# Fitting a helical minibinder to an SRPBCC family protein

How do you cover a greasy surface that is bordered by positive charge? That is the problem posed by our target, an SRPBCC family protein from Actinomycetes. One helix and several neighboring loops and strands offer nonpolar side chains, with lysines and arginines around them. A binder has to bury the former while leaving the latter either water or a partner.

Here is the target: MFDLHECDETFFESAPIVHAFSLDLPVPASRVWKGLAGDRPLEWCRLLRNGRYTSPRPFGIGTTREITVGVGFHLREEFFRWDEGRGHSFFATQSSIPLFRRFAEDYVIEPIGDERCRLTWTIAFEPSKPIARPSSLAGAGNKLILAWFKHDTRRHFGG

And here is our starting design, a 92-residue minibinder: SEEADAIISAYEAMIDTLNNIYESALKEYAKELGIGSMLGDSNDEELEALSDEDYEKLGPFVEATLLYQMIYYLILYMIDQVRKADDAANNN

The predicted pose of the binder on its target:
């Protein structure tokens, strides 16, 4: 495992690479929150596997999680924002592959009445090394991965 | 040193091969799905316009994309480690 550098909420403004999407979903905010904070977090995202919280309940700031991206890219995560029912943010503390120097994600769930909500998912990172080859190739890859997360989320919740 | 330079050269050739394979695959998938250039920002609207059926065709390629990025950054890490070891040997 490789150590990543610590992040806080200011990283979402300072990160060299920030990607985000928003979805209006035909489910209550509590349904999306259960998918994030439950026993099998993010299980609807087919690229994300074996997600589990590794610190005891109740969850909040300092909560830890493990998750696997694809095959072999394992992340250990620590939450630094926990807005029960409305969202949370984490930074990655360790990874199996040294892709990132810093990596953080932010999730915001905005209720739209009792039966709908808006999810905004932000991914921010600093690569471990500047890419000397054309960034368009890496950028295309990032866009595909993000589009796949958005597609799986829309498909799961009916968006 | 000559030894470090040779090792770095070999890693750089591996990156070139890896990038060429991935770029060719990306262009092939983009062409089949009717997405213009996957290498630029102009493809965002084309990605948003894909049907659910066409998105499902991307699944295997998305997994390949992650593998490509993992291998790419591992090679960059190895180059950096060689450079650090070479610098340390020369600064003592």
């Amino acid at each position: 495992m490789f150590d990543l550098h610590e992040c806080d909420e200011t990283f979402f403004e300072s990160a060299p690479i920030v990607h985000a999407f928003s979805l209006d979903l035909p489910v209550p905010a509590s349904r999306v929150w259960k998918g994030l904070a439950g026993d099998r977090p993010l299980e609807w995202c087919r690229l994300l596997r074996n997600g589990r919280y590794t610190s005891p309940r109740p969850f909040g700031i300092g909560t830890t999680r493990e998750i696997t991206v694809g095959v072999g890219f394992h992340l250990r995560e620590e939450f630094f924002r926990w807005d029960e029912g409305r969202g949370h943010s984490f930074f990655a503390t360790q990874s199996s592959i040294p892709l990132f120097r810093r990596f953080a994600e932010d999730y915001v769930i905005e209720p739209i009445g009792d039966e709908r909500c808006r999810l905004t998912w932000t991914i921010a990172f600093e690569p471990s090394k500047p890419i000397a080859r054309p960034s368009s190739l890496a950028g295309a890859g990032n866009k595909l991965i993000l589009a796949w997360f958005k597609h799986d989320t829309r498909r799961h919740f009916g968006g | 040193s000559e030894e470090a330079d040779a090792i770095i050269s070999a890693y750089e050739a591996m990156i070139d091969t890896l990038n060429n394979i991935y770029e060719s695959a990306l262009k092939e998938y983009a062409k089949e799905l009717g997405i213009g250039s996957m290498l630029g920002d102009s493809n965002d609207e084309e990605l948003e316009a894909l049907s659910d059926e066409d998105y499902e065709k991307l699944g295997p390629f998305v997994e390949a994309t992650l593998l490509y990025q993992m291998i790419y950054y591992l090679i960059l890490y190895m180059i950096d480690q060689v450079r650090k070891a070479d610098d340390a040997a020369n600064n003592n």

Every structure here is a prediction, and every effect on binding is computed from the modelled interface, with nothing measured.

The binder's third helix makes most of the starting contacts. Its Glu56 and Glu63 pair with target arginines, its Val62 and Thr65 lie against the target helix, and its stretch from Met70 to Tyr77 covers the region around the target's Ile97 to Leu99. The binder's first helix meets the target's Leu137. We compare each mutant with the incumbent, the best design so far, and substitutions are always in the binder.

## Leu26 to Phe and Leu58 to Phe

We begin with Leu26 to Phe in the first helix and Leu58 to Phe in the third. The mutant ranks lower, so we keep the starting design.

Leu26 only grazes the target's Leu137, Ala140 and Leu144, whereas Phe26 rests against all three. Phe58 keeps the target's Leu144 and adds Trp148. Meanwhile, the backbone of binder Gly40 loses its hydrogen bond to the target's Lys143. Two rings around one leucine may crowd the interface, though we cannot blame either alone.

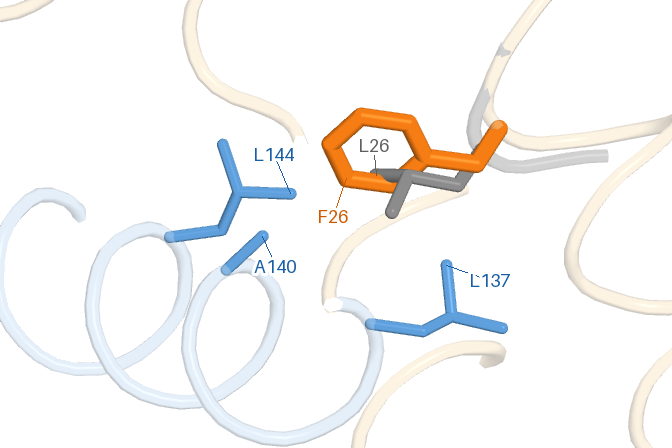
Leu26 to Phe, with the old side chain in gray, the new one in orange, and the target's Leu137, Ala140 and Leu144 in blue. Here and below, any dashes link polar atoms that lie close in one sampled model; only those that persist from model to model count as bonds in the text.

## Tyr55 to Lys

Now take Tyr55 to Lys, early in the third helix. The predicted effect is positive, and this mutant becomes the incumbent.

The tyrosine lies against the target's Ala147 and His151. Lysine keeps only His151 and brings its positive charge near the target's Arg154, so the local contacts do not explain the gain. Small adjustments elsewhere may contribute: binder Leu47 now reaches target Leu144, and binder Val62 reaches the target's own Leu47.

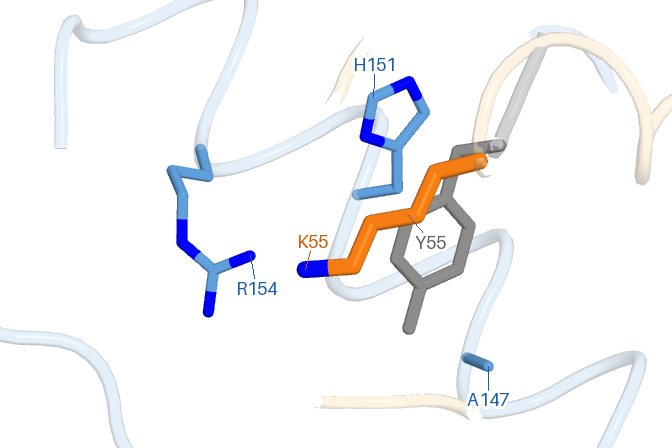
Tyr55 to Lys beside the target's Ala147, His151 and Arg154.

## Glu56 to Val

One position along, we have Glu56 to Val. It ranks far lower and is dropped.

Glu56 forms salt bridges with the target's Arg46 and Arg155 and a hydrogen bond with its His151. Valine, short and uncharged, makes none of these and merely brushes the target's Trp148. The likely cost is that two arginines lose their shared negative partner.

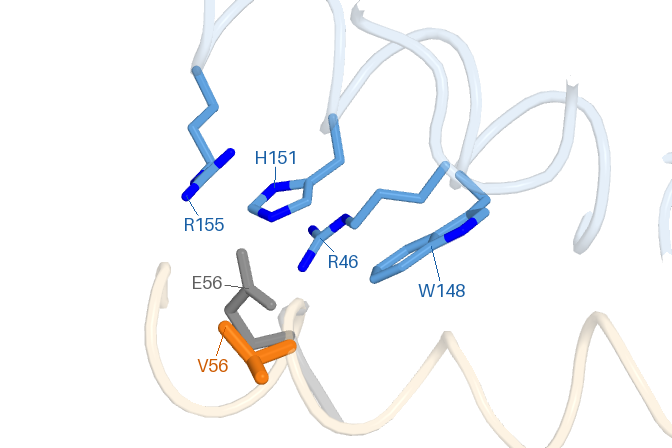
Glu56 to Val among the target's Arg46, Trp148, His151 and Arg155.

## Gly59 to Trp and Tyr73 to Met

This mutant combines Gly59 to Trp with Tyr73 to Met, both on the third helix. Its predicted effect is negative, and the incumbent stays.

Where glycine hardly reaches the target's Trp148, the new indole presses against that residue and the target's Arg46 and Leu47. Met73 retains the contact with target Leu99 and adds Phe100. Between the two sites, however, binder Val62 loses target Ile145, and binder Met70 loses target Gly72. Perhaps the tryptophan props the helix away, but the pair leaves the cause open.

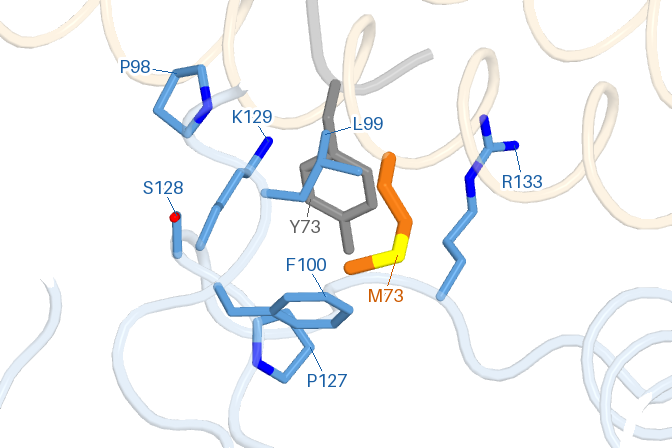
Tyr73 to Met, with target residues including Leu99, Phe100 and Pro127.

## Gln69 to Tyr

With Gln69 to Tyr, in the middle of the third helix, the ranking is essentially unchanged. We keep the glutamine.

Gln69 hydrogen-bonds to the target's Asn142. Tyrosine does too, while also bonding to the target backbone at Ala138 and Asn142 and laying its ring on Gly141 and Ile145. Elsewhere, contacts come and go, with binder Phe61 leaving target Leu144. Notice that a richer set of contacts need not raise a design's rank.

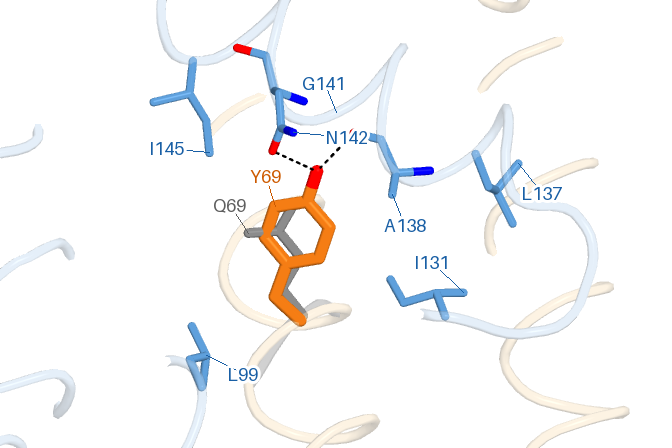
Gln69 to Tyr, with target residues including Ala138, Gly141, Asn142 and Ile145.

## Glu63 to Asn

Next comes Glu63 to Asn, on the same helix. The predicted effect is about neutral, and the substitution is not carried forward.

The salt bridge to the target's Arg49 disappears, and asparagine makes only glancing contact with target Leu47. Compare that with binder position 56. This bridge may be worth little because water can compensate for its loss, as often happens with surface ion pairs.

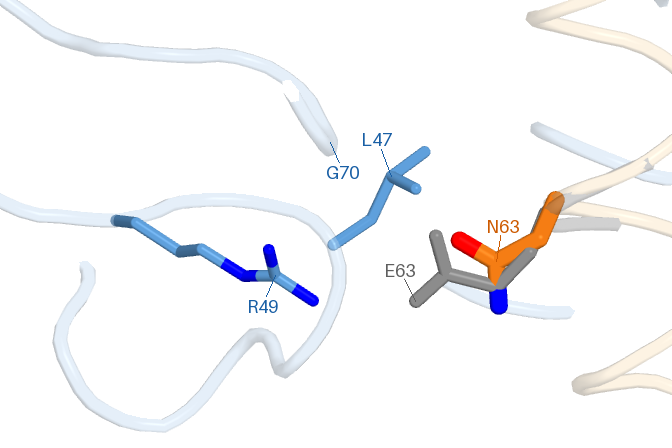
Glu63 to Asn near the target's Leu47, Arg49 and Gly70.

## Asn19 to Ser

Over on the first helix, Asn19 to Ser ranks about level with the incumbent, which stays in place.

The shorter serine largely withdraws from the target's Leu137, while binder Glu23 and Tyr68 pick up contacts with it. With several binder residues able to cover that leucine, the asparagine seems dispensable.

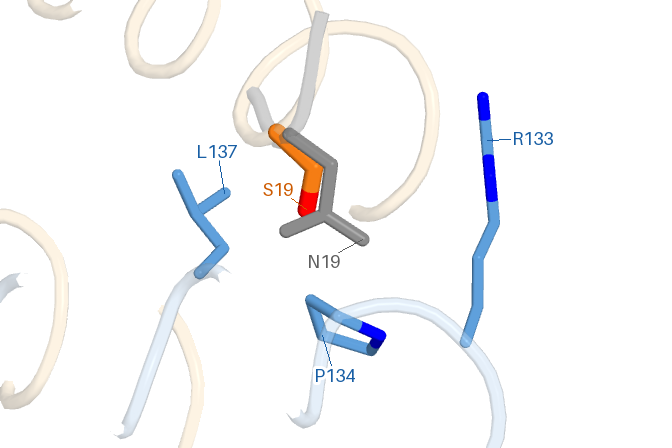
Asn19 to Ser beside the target's Arg133, Pro134 and Leu137.

## Glu23 to Phe and Val62 to Phe

Here Glu23 to Phe, in the first helix, comes with Val62 to Phe, in the third. The predicted effect is strongly negative, and neither is kept.

Phe23 settles onto the target's Leu137, which the glutamate scarcely reaches. Val62 fits among the target's Leu47, Leu144, Ile145 and Trp148, but Phe62 holds only Leu144 and Trp148. Binder Tyr22, Asp44 and Leu58 lose contacts too. A ring too large for the valine's niche is a plausible reading, although position 23 could share the responsibility.

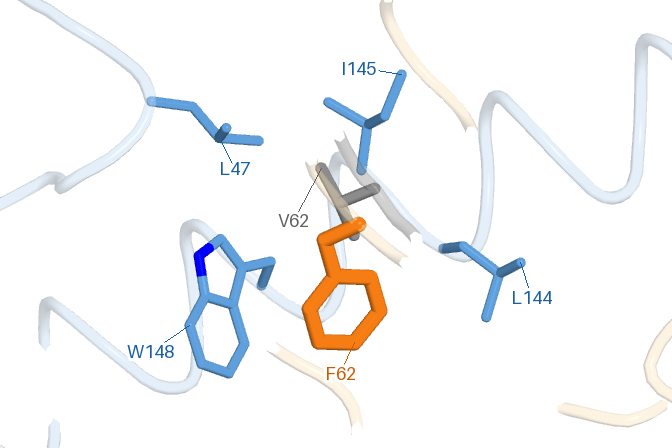
Val62 to Phe among the target's Leu47, Leu144, Ile145 and Trp148.

## Glu56 to Ile

We return to the start of the third helix for Glu56 to Ile. This mutant ranks far below the incumbent, so the glutamate remains.

Isoleucine only skims the target's Trp148 and His151, and the salt bridges and hydrogen bond are gone. Two single substitutions now agree, which suggests that the carboxylate matters. Both replacements also branch at the beta carbon, which helices tend to disfavor, so charge may not be the whole explanation.

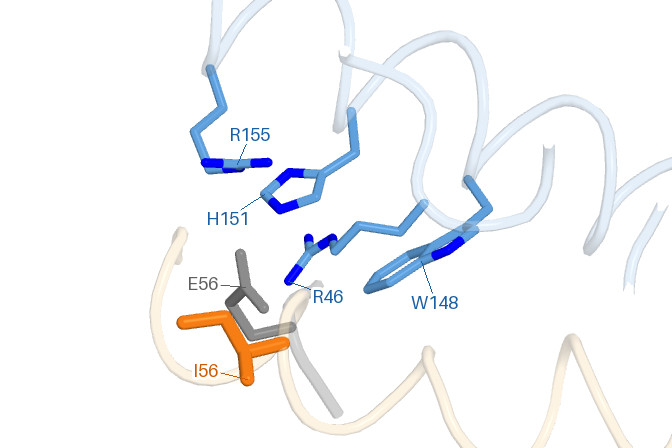
Glu56 to Ile with the target's Arg46, Trp148, His151 and Arg155.

## Asn43 to Leu

On the second helix, we try Asn43 to Leu. It ranks higher, and Leu43 joins Lys55 in the incumbent.

Asparagine hydrogen-bonds to the target's Lys143. Leucine gives up that bond and nestles against both Lys143 and the neighboring target Ala140. Remember that a lysine has a long hydrocarbon stem beneath its charge. Covering that stem and the alanine's methyl group may be worth more than a hydrogen bond that competes with water.

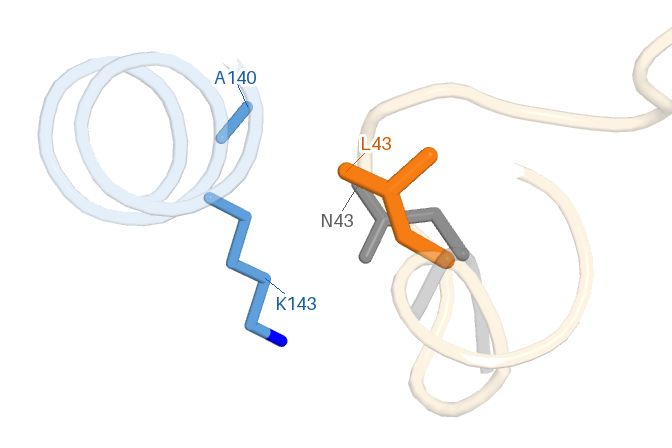
Asn43 to Leu next to the target's Ala140 and Lys143.

## Phe61 to Leu and Gln69 to Phe

Now consider Phe61 to Leu together with Gln69 to Phe, both in the third helix. The predicted effect is positive, and both pass into the incumbent.

By this point Phe61 has no consistent contact with the target, whereas Leu61 meets its Leu144. Phe69 trades the hydrogen bond to target Asn142 for a nonpolar bed of Ile131, Ala138, Gly141 and Ile145. Because glycine has no side chain, a ring can lie close to the target helix there.

It is tempting to credit that ring, but tyrosine covered some of the same surface without a gain. The difference could lie in the absent hydroxyl, in Leu61, or in the changed background.

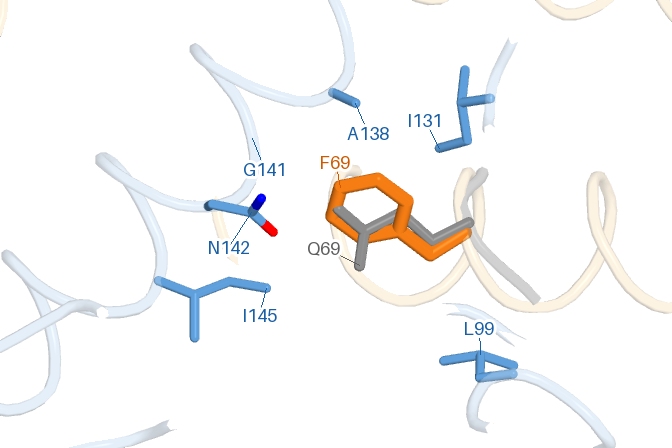
Gln69 to Phe, with target residues including Ile131, Ala138, Gly141 and Ile145.

## Leu74 to Trp

Farther along the third helix, Leu74 to Trp makes no appreciable difference to the ranking, and leucine stays.

Leucine touches the target's Ile97, while tryptophan lies against its Phe2 and Pro98 instead. One nonpolar patch is exchanged for another, apparently of similar value.

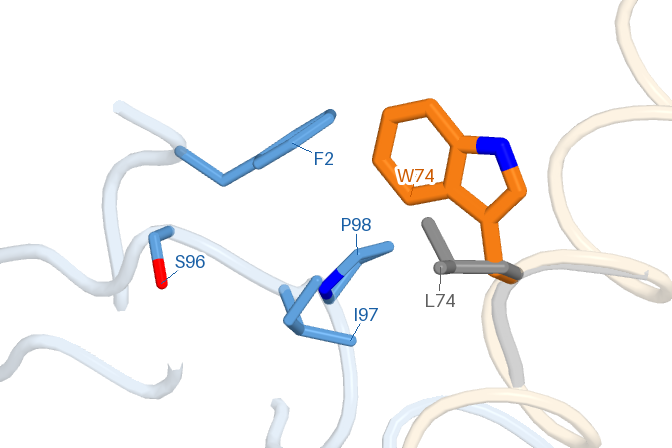
Leu74 to Trp near the target's Phe2, Ser96, Ile97 and Pro98.

## Tyr73 to Asn

Next door is Tyr73 to Asn. Its predicted effect is roughly neutral, leaving the incumbent as it is.

In this incumbent, tyrosine contacts the target's Leu99, Pro127, Lys129 and Ile131, and hydrogen-bonds to the backbone of that lysine. Asparagine keeps only Leu99. The contacts do not explain why so much can go at so little cost. This tolerance hints that Trp59 was the trouble in the earlier mutant carrying Met73, though both the replacement and the background differ.

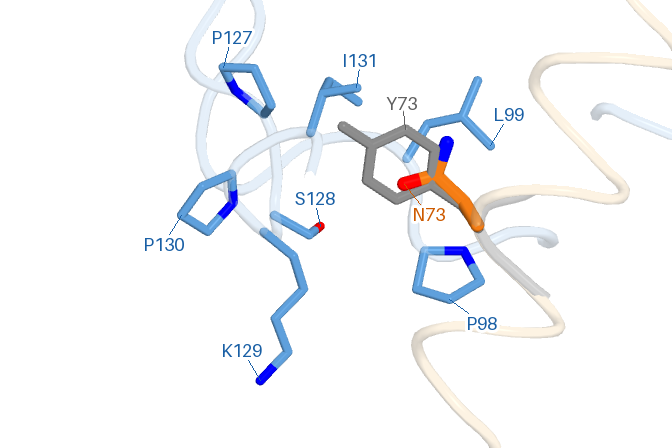
Tyr73 to Asn, with target residues including Leu99, Pro127, Lys129 and Ile131.

## Asp44 to Leu

Back on the second helix, Asp44 to Leu ranks about the same as the incumbent and is not adopted.

Both side chains touch the target's Lys143. Leucine adds target Leu146, while binder Val62 loses target Ile145. The extra nonpolar contact may be offset by that loss, or by the removal of a negative charge beside a lysine.

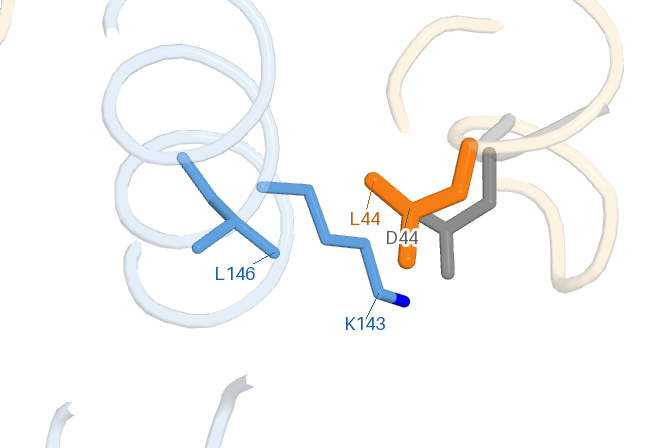
Asp44 to Leu beside the target's Lys143 and Leu146.

## Leu26 to Tyr and Val62 to Met

This mutant pairs Leu26 to Tyr, in the first helix, with Val62 to Met, in the third. It ranks far lower, and we keep neither.

Tyr26 makes fuller contact than leucine with the target's Leu137, Ala140 and Leu144. Met62 touches the same target residues as valine: Leu47, Ile145 and Trp148. Elsewhere the binder's first helix changes partners, with Asn19 leaving target Leu137 and bonding to the backbone of target Arg133 and Ser135. Added bulk may be shifting how the binder sits. Every mutant that enlarges position 26 or 62 ranks lower, but none tests either position alone.

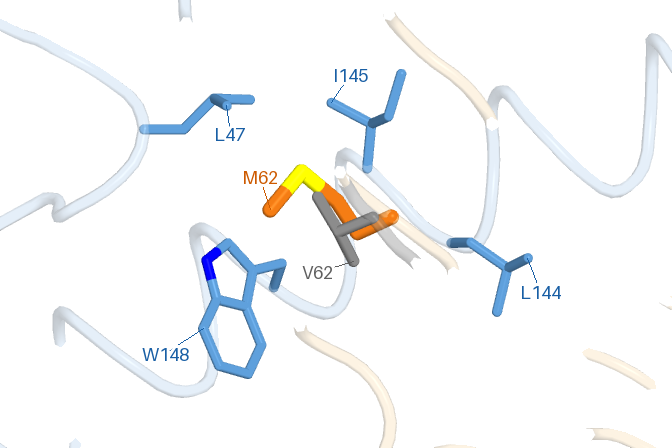
Val62 to Met among the target's Leu47, Leu144, Ile145 and Trp148.

## Asn43 to Leu, Tyr55 to Lys, Phe61 to Leu and Gln69 to Phe together

The best design of the series carries these four substitutions. It ranks far higher than the start, and its interface is predicted with confidence.

Its sequence is: SEEADAIISAYEAMIDTLNNIYESALKEYAKELGIGSMLGDSLDEELEALSDEDKEKLGPLVEATLLYFMIYYLILYMIDQVRKADDAANNN

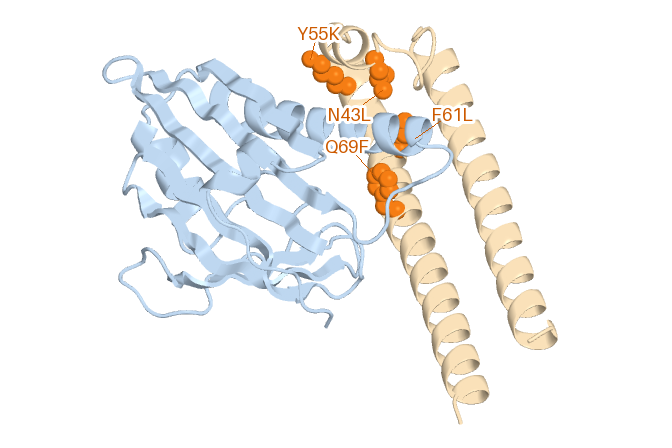
The whole final complex, with the target in pale blue, the binder in pale orange, and side chains that differ from the start as orange spheres.

So what does this target want from a binder? The predictions favor a closely fitted nonpolar face on the third helix, with Val62 among the target's Leu47, Ile145 and Trp148. They favor binder Leu61 and Phe69 as a pair, the ring lying over the target's Gly141. On the binder's second helix, they favor Leu43 against the target's Ala140 and Lys143.

At the charged border, the clearest preference is for glutamate at binder position 56, bridging the target's Arg46 and Arg155. Lysine is preferred to tyrosine at binder position 55, for reasons that remain unclear. Binder positions 19, 44, 63, 73 and 74 each tolerate the one substitution tried there alone.

For predicted binding, avoid replacing Glu56 with a branched nonpolar side chain. Be wary, too, of extra bulk at binder positions 26 and 62, and perhaps at 23, 58 and 59, remembering that this evidence comes from paired substitutions.